The target is ribonuclease H from Bacillota: MAKQKYYVVKIGKQPGIYRTWAETEAQVKGFSGASYKSFGTLEEAEQWQAGKEVTEAKSAKKATPQKQPQIPQKDPQVPTDRILLYTDGGSRNTGTVKGGHVRQADLAAWAYLLKKDDQEYSQSGGEFGATNNRMELTALWRGLETALAKVGKDAPITVISDSKYILNAITKKWLAGWQRRGWKKSTGDPVANQELWQQIAKLLPQFTDLQFLWTKGHATNQGNIFVDHKLNKMMDYMEEKGMVPVDDKLPK

The starting design is a minibinder of 63 residues: MEFFIQRSRPVRLGGEPYQLEVEQDNDGILVALFLWPADSTERVYPDADPEEMERILAEILRQ

Predicted structure:
Amino acid sequence: MAKQKYYVVKIGKQPGIYRTWAETEAQVKGFSGASYKSFGTLEEAEQWQAGKEVTEAKSAKKATPQKQPQIPQKDPQVPTDRILLYTDGGSRNTGTVKGGHVRQADLAAWAYLLKKDDQEYSQSGGEFGATNNRMELTALWRGLETALAKVGKDAPITVISDSKYILNAITKKWLAGWQRRGWKKSTGDPVANQELWQQIAKLLPQFTDLQFLWTKGHATNQGNIFVDHKLNKMMDYMEEKGMVPVDDKLPK
Amino acid sequence: MEFFIQRSRPVRLGGEPYQLEVEQDNDGILVALFLWPADSTERVYPDADPEEMERILAEILRQ
Repeated sequence: MAKQKYYVVKIGKQPGIYRTWAETEAQVKGFSGASYKSFGTLEEAEQWQAGKEVTEAKSAKKATPQKQPQIPQKDPQVPTDRILLYTDGGSRNTGTVKGGHVRQADLAAWAYLLKKDDQEYSQSGGEFGATNNRMELTALWRGLETALAKVGKDAPITVISDSKYILNAITKKWLAGWQRRGWKKSTGDPVANQELWQQIAKLLPQFTDLQFLWTKGHATNQGNIFVDHKLNKMMDYMEEKGMVPVDDKLPK
Repeated sequence: MEFFIQRSRPVRLGGEPYQLEVEQDNDGILVALFLWPADSTERVYPDADPEEMERILAEILRQ
């Protein structure tokens, strides 16, 4: 006797719960952005339809705490018993672009904030024509260097980032895979941002208690607001002056 | 940082239906690829980096 399946169409021609694939396919075939999922019990299907967390199926293991089923604008719980390293990168296109190539004149900047009790350490910088991911990596690299120097390798540190590129590379073993394959793509070209990743790969194992926490791209906590503001001020300066500031003169 | 989610729906692998979910970041890097078999509660989640995910995606779409 075949077990009954329940198909939830969340986005489709007619959203609802269906009991056959044929009924489900009729609702999602040809519908751009359709979303559906199957479950072994009606209870699981109803939970997912209602936006509740379904505990029967697991995605990839994560090192960070599970997020609550909340509106994305709420901050995740930031640990109160750890040193916090906020990192962020951003970029601005300077014209109409097809194909997504970063142009030489495009603005890009990075920032980090390291908080230890009442002490704060921060820095920002920029690079014309850099990608968003290059800026995210630069923030992480420079932030980790400051953390090693200012709080030491044994400090309990949580890195707070909105970059799935960074989190996945570290938590899903992309970095380890790139190292095993000699930092090459199948085409023979270097993996993107190889130089920065090699620097980070040297730093990561030096820390004895380092954690990563993912946040939405515009979290409302003070640290994320700070780094977003700081990198945007850097890009404003770069746009106005046509240059990145010298080390001893940071933009206000 | 903004993310795109591209969905190719439905897709068939060896005649079996799946929901394909793809996430890209602002630089166009694939950061996630998921296959949800229509007849299973188990998600298929390749142990793959962005370059491997591009190859897997190309093979899926060739079906």

The site spans several kinds of target surface. Trp21 and Glu25 lie on a helix, and Tyr36, Lys37 and Ser38 on a strand. Asn132 and Asn133 offer hydrogen bonds near the acidic Glu136 and Asp162, while the stretch from Lys164 to Ser186 mixes basic and aromatic side chains.

All structures and binding effects described here are computed estimates, and none has been tested by experiment. Each variant is compared with the parent sequence, the best design up to that point.

## Variant 1: S40W and D49K

The binder is altered by S40W and D49K, and its predicted grip on the target loosens. In the parent sequence, loop residue Ser40 has no steady contact, whereas Asp49 rests against target Trp174 and forms a salt bridge with Arg181. Lysine would face that arginine with a like charge, a plausible penalty. However, the variant cannot be placed reliably, and neither substitution is isolated.

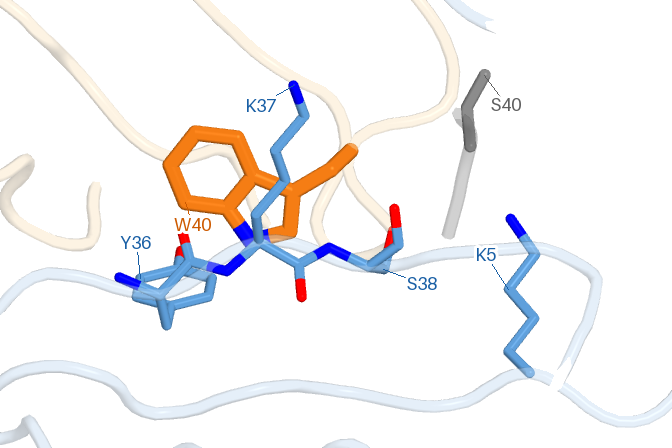
S40W overlaid on the parent pose, with the old side chain gray, the new one orange, and target Lys5, Tyr36, Lys37 and Ser38 blue. In every panel, a dashed line is a polar contact in that particular model; the text follows the consensus of the predictions, so the two can differ.

## Variant 2: F3D

F3D in the binder is expected to leave affinity about the same. Neither phenylalanine nor aspartate holds a steady target contact from this loop position, which may explain why so different a side chain is tolerated. The binder shifts on the target, and the substitution is not kept.

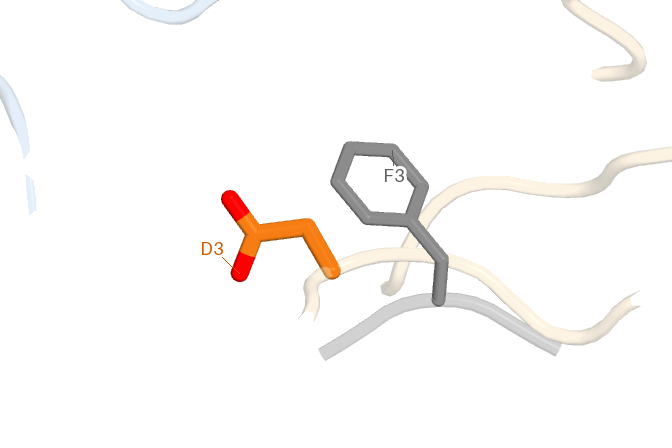
F3D, with the parent overlaid on the new pose and no target residue near enough to draw.

## Variant 3: I29T

Within the binder, I29T does not appreciably alter predicted affinity. Threonine preserves this loop's packing against target Tyr165 and adds a hydrogen bond to Asn133. As the pose shifts, binder Glu51 gains a hydrogen bond to target Ser186, but binder Glu52 loses its salt bridge to Arg181. The gains and loss may cancel, and the parent sequence stands.

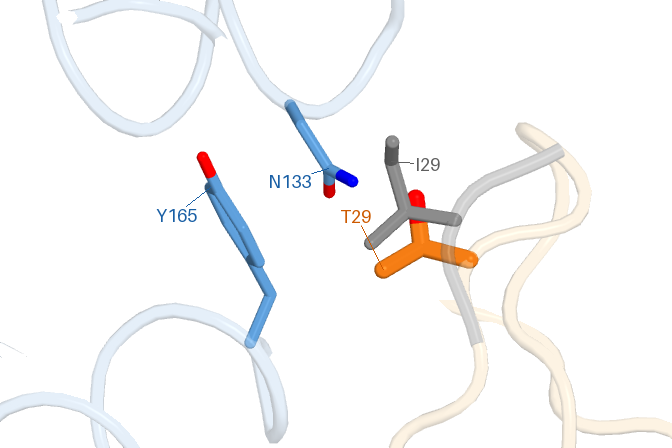
I29T beside target Asn133 and Tyr165.

## Variant 4: D25H and E51P

With D25H and E51P, affinity will probably decrease. In the parent sequence, strand residue Asp25 hydrogen-bonds to target Asn133, and helix residue Glu51 lies against target Lys185. Histidine may not reproduce the bond, and proline lacks glutamate's reach and charge. With no dependable pose for the variant, either could be responsible.

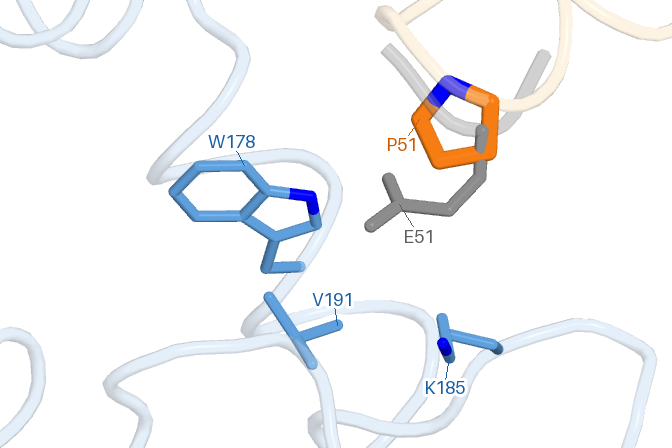
E51P overlaid on the parent pose, with target Trp178, Lys185 and Val191.

## Variant 5: E51D

Set against the parent sequence, the E51D variant is predicted to bind more tightly. Aspartate keeps the contact with target Lys185 and adds hydrogen bonds to the backbone and side chain of Ser186. One methylene shorter than glutamate, it seems to hold its carboxylate at a better distance from this target loop. Binder Arg55 also gains a bond to Ser186, although binder Glu52 loses its salt bridge to Arg181. E51D is carried forward.

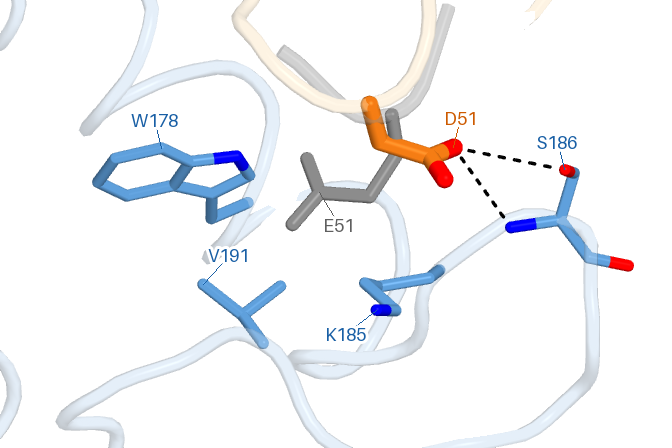
E51D with target Trp178, Lys185, Ser186 and Val191.

## Variant 6: F4H

F4H, when compared with the parent sequence, produces roughly equivalent modelled binding. Phe4, on the binder's first strand, leans on target Lys164, while histidine, in a shifted pose, only grazes target Ser35. The phenyl ring's packing thus appears dispensable, but the substitution brings no clear gain and is set aside.

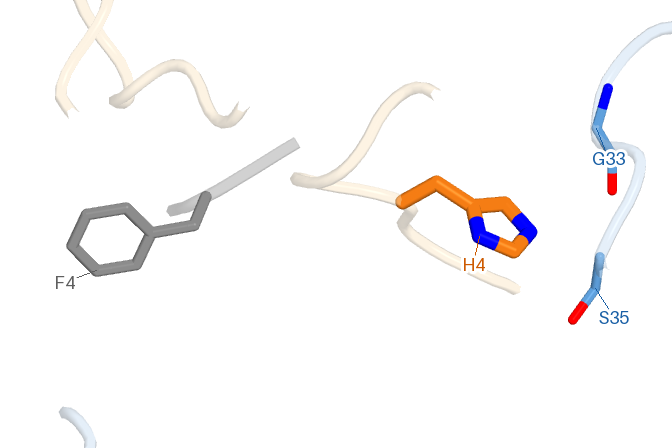
F4H near target Gly33 and Ser35, with the parent overlaid on the new pose.

## Variant 7: P10S and D49L

The binder receives P10S and D49L, and its predicted hold becomes far weaker. In the parent sequence, strand residue Pro10 meets target Tyr36, while Asp49 touches Trp174, hydrogen-bonds to Trp178 and pairs with Arg181. Leucine can supply neither polar interaction. That is a reasonable suspect, but no reliable pose emerges, and P10S may contribute too.

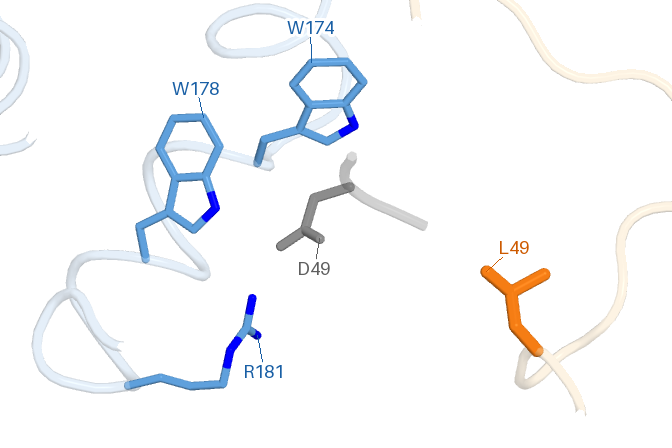
D49L overlaid on the parent pose, with target Trp174, Trp178 and Arg181.

## Variant 8: D51L

D51L in the binder is expected to lower affinity sharply. Leucine branches much as aspartate does, but it cannot make the side-chain hydrogen bonds to target Ser186 or offer a negative charge beside Lys185. Although the variant's placement is uncertain, the result suggests that polar chemistry matters more here than shape.

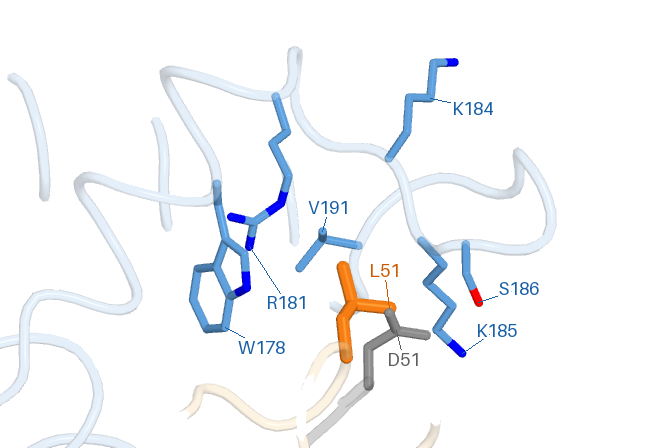
D51L amid target Trp178, Arg181, Lys185 and Ser186.

## Variant 9: M1S and D49Q

Within the binder, M1S and D49Q together decrease predicted affinity. At the N-terminus, serine trades methionine's packing against target His218 for main-chain hydrogen bonds to Asp88 and Gly89. Binder Gln49 lies against target Trp174 and Trp178 and bonds to the Trp174 backbone, but lacks aspartate's hydrogen bond to Trp178 and salt bridge to Arg181. Losing the charge may outweigh the new bonds, though the two substitutions cannot be separated.

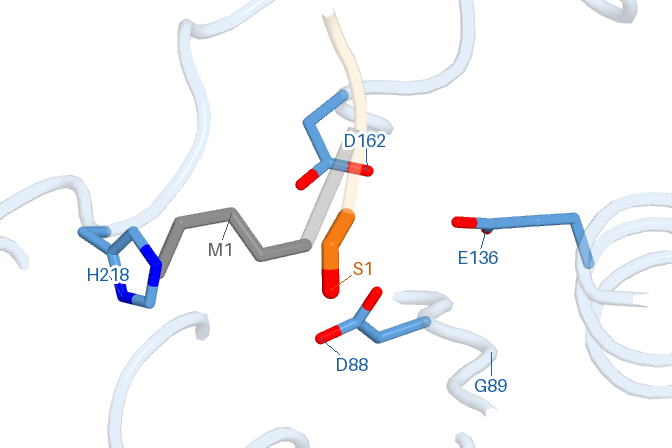
M1S with target Asp88, Gly89, Glu136, Asp162 and His218.

## Variant 10: R43W

With R43W, affinity will probably fall steeply. Binder Arg43 sits in a loop near the like charge of target Lys37, so removing it might seem helpful. Yet the tryptophan variant has no convincing pose, and the contacts do not explain the loss. Arg43 stays.

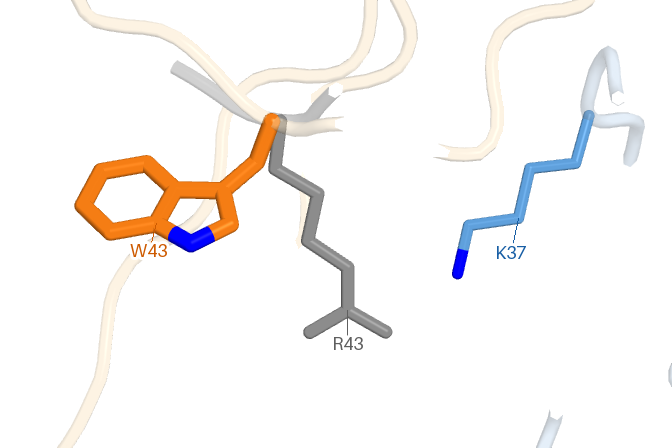
R43W overlaid on the parent pose, beside target Lys37.

## Variant 11: P10F and Y18F

The variant with P10F and Y18F is predicted to bind about as well as the parent sequence. Beforehand, binder Pro10 rests on target Tyr36 and binder Tyr18 brushes it. In the shifted pose, neither phenylalanine has a lasting contact. Binder Gln19 also leaves Tyr36, while the backbone of binder Glu2 gains a hydrogen bond to target Asp162. Packing at Tyr36 appears replaceable, and neither substitution is kept.

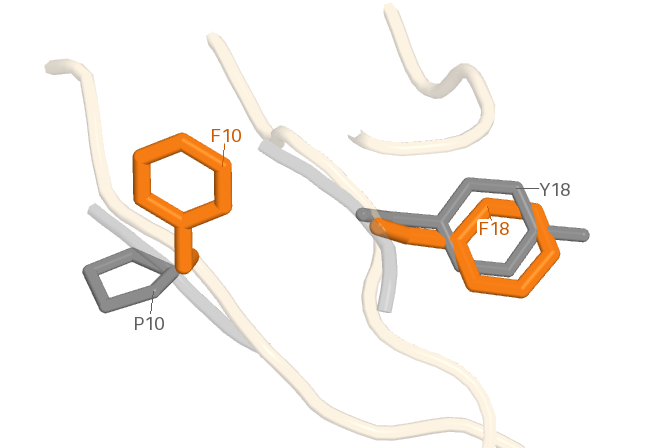
P10F and Y18F, with the parent overlaid on the new pose and no target residue in drawing range.

## Variant 12: S8Y

S8Y, compared with the parent sequence, produces looser modelled binding. Ser8, on the binder's first strand, lightly touches target Ala34 and Ser35. Tyrosine finds no steady partner, the pose moves, and binder Ala38 loses contact with target Trp21. The large ring may be hard to accommodate in the original arrangement.

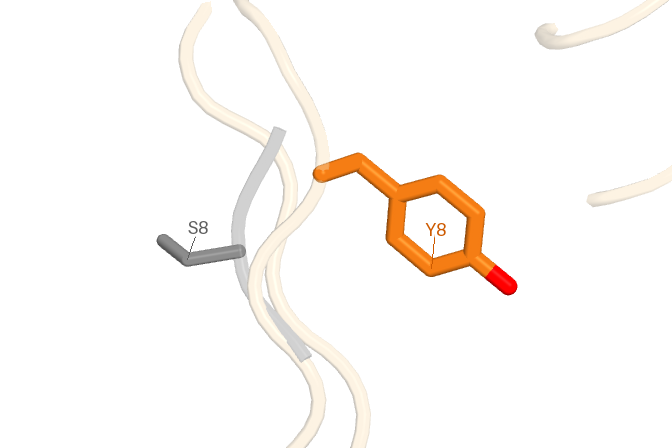
S8Y, with the parent overlaid on the new pose and no target residue close enough to show.

## Variant 13: S8V and V31E

The binder is altered by S8V and V31E, and its predicted grip loosens greatly. Val31, on the parent's third strand, nestles against target Lys164 and Tyr165, with its backbone bonded to Asn168. Despite the nearby lysine, glutamate may pay too much for shedding water there. This remains an inference, since the pose is unresolved and S8V also changes the residue beside target Ala34 and Ser35.

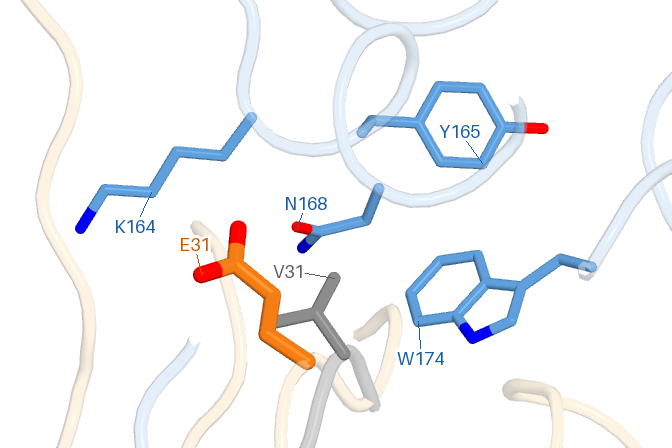
V31E with target Lys164, Tyr165, Asn168 and Trp174.

## Variant 14: E2T

E2T in the binder is expected to raise affinity. Binder Glu2 touches target Ser163 but brings its negative charge close to Glu136 and Asp162. Threonine hydrogen-bonds to both acids and to Asn132, while fitting against Asp162 and Ser163. A neutral hydroxyl probably turns repulsion into attraction. In the shifted pose, binder Asn26 meets target Asn132 and binder Ala38 leaves Trp21. E2T joins E51D in the parent sequence.

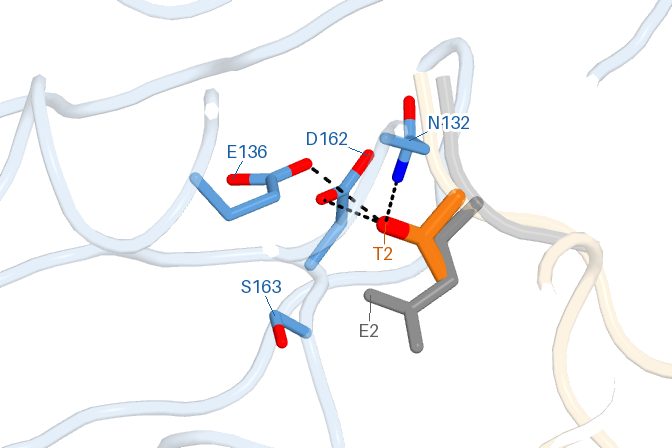
E2T with target Asn132, Glu136, Asp162 and Ser163, the parent overlaid on the new pose.

## Variant 15: F4H and Y45E

Within the binder, F4H and Y45E together increase predicted affinity. His4 keeps the packing against target Lys164 and adds a hydrogen bond to its backbone. In a binder loop, Tyr45 touches target Gln68 and Lys172 and hydrogen-bonds to the latter, whereas Glu45 forms a salt bridge with that lysine.

The pose shifts, bringing binder Arg12, Pro17 and Tyr18 into contact with target Glu25, Trp21 and Tyr36 respectively, while binder Asp51 loses its bond to the Ser186 backbone. The neutral result for F4H alone hints at a role for Y45E, but it comes from a different parent, so the credit remains shared. Both substitutions are carried forward.

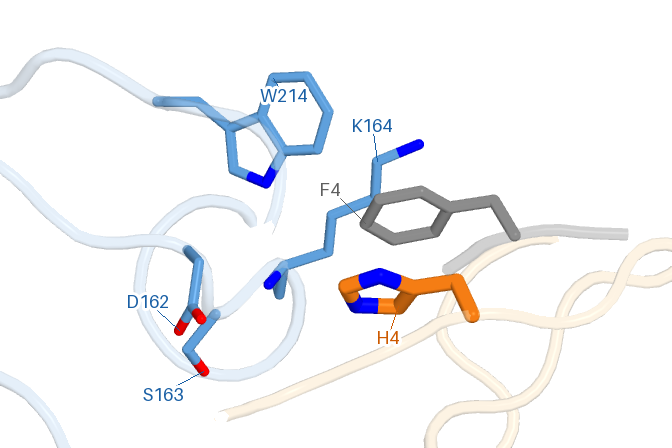
F4H with target Asp162, Ser163, Lys164 and Trp214.

## Variant 16: R9N

With R9N, affinity will probably drop substantially. Arg9, on the binder's first strand, only skims target Ala34, and asparagine has no stable contact, so the local change explains little. The cost may arise at the N-terminus: as the pose shifts, binder Met1 loses its backbone bond to target Gly89 and its packing against Gly217, and binder Thr2 loses its bond to Asn132. Arg9 is retained.

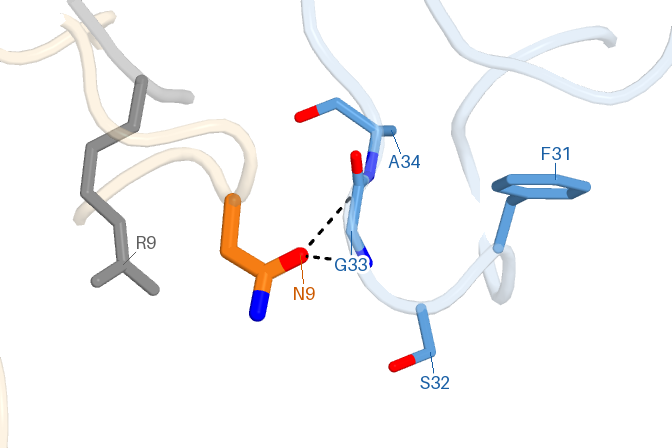
R9N near target Phe31, Ser32, Gly33 and Ala34, with the parent overlaid on the new pose.

## The design and its interface

The best design is variant 15, which carries E2T, F4H, Y45E and E51D: MTFHIQRSRPVRLGGEPYQLEVEQDNDGILVALFLWPADSTERVEPDADPDEMERILAEILRQ

It is predicted to bind far better than the starting design, and its interface is modelled with confidence.

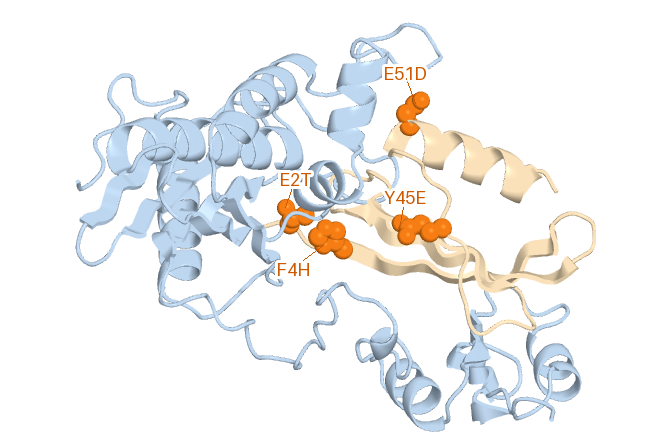
The whole final complex, with the target pale blue, the binder pale orange, and side chains that differ from the start as orange spheres.

The predictions favor a binder that answers each local charge on this target. Position 2 suits a small, neutral hydrogen-bond donor facing target Glu136 and Asp162. The basic regions suit acids: binder Glu21, Glu23, Glu45 and Asp49 pair with target Lys37, Lys164, Lys172 and Arg181 respectively. At position 51, beside target Lys185, aspartate is preferred to glutamate and strongly preferred to leucine.

Packing and hydrogen bonds complete the modelled interface. Binder Val31 supplies a compact nonpolar side chain against target Lys164 and Tyr165, and binder Pro50 and Met53 rest on Trp174. Binder Asp25 and Asp27 bond to target Asn133, and binder His4 to the Lys164 backbone.

The predictions argue against an acid at binder position 2, tyrosine at 8, asparagine at 9 and tryptophan at 43, the last three showing that a residue with little direct contact is not necessarily free to change. On the less certain evidence of paired substitutions, they also favor keeping the acid at 49 and avoiding one at 31.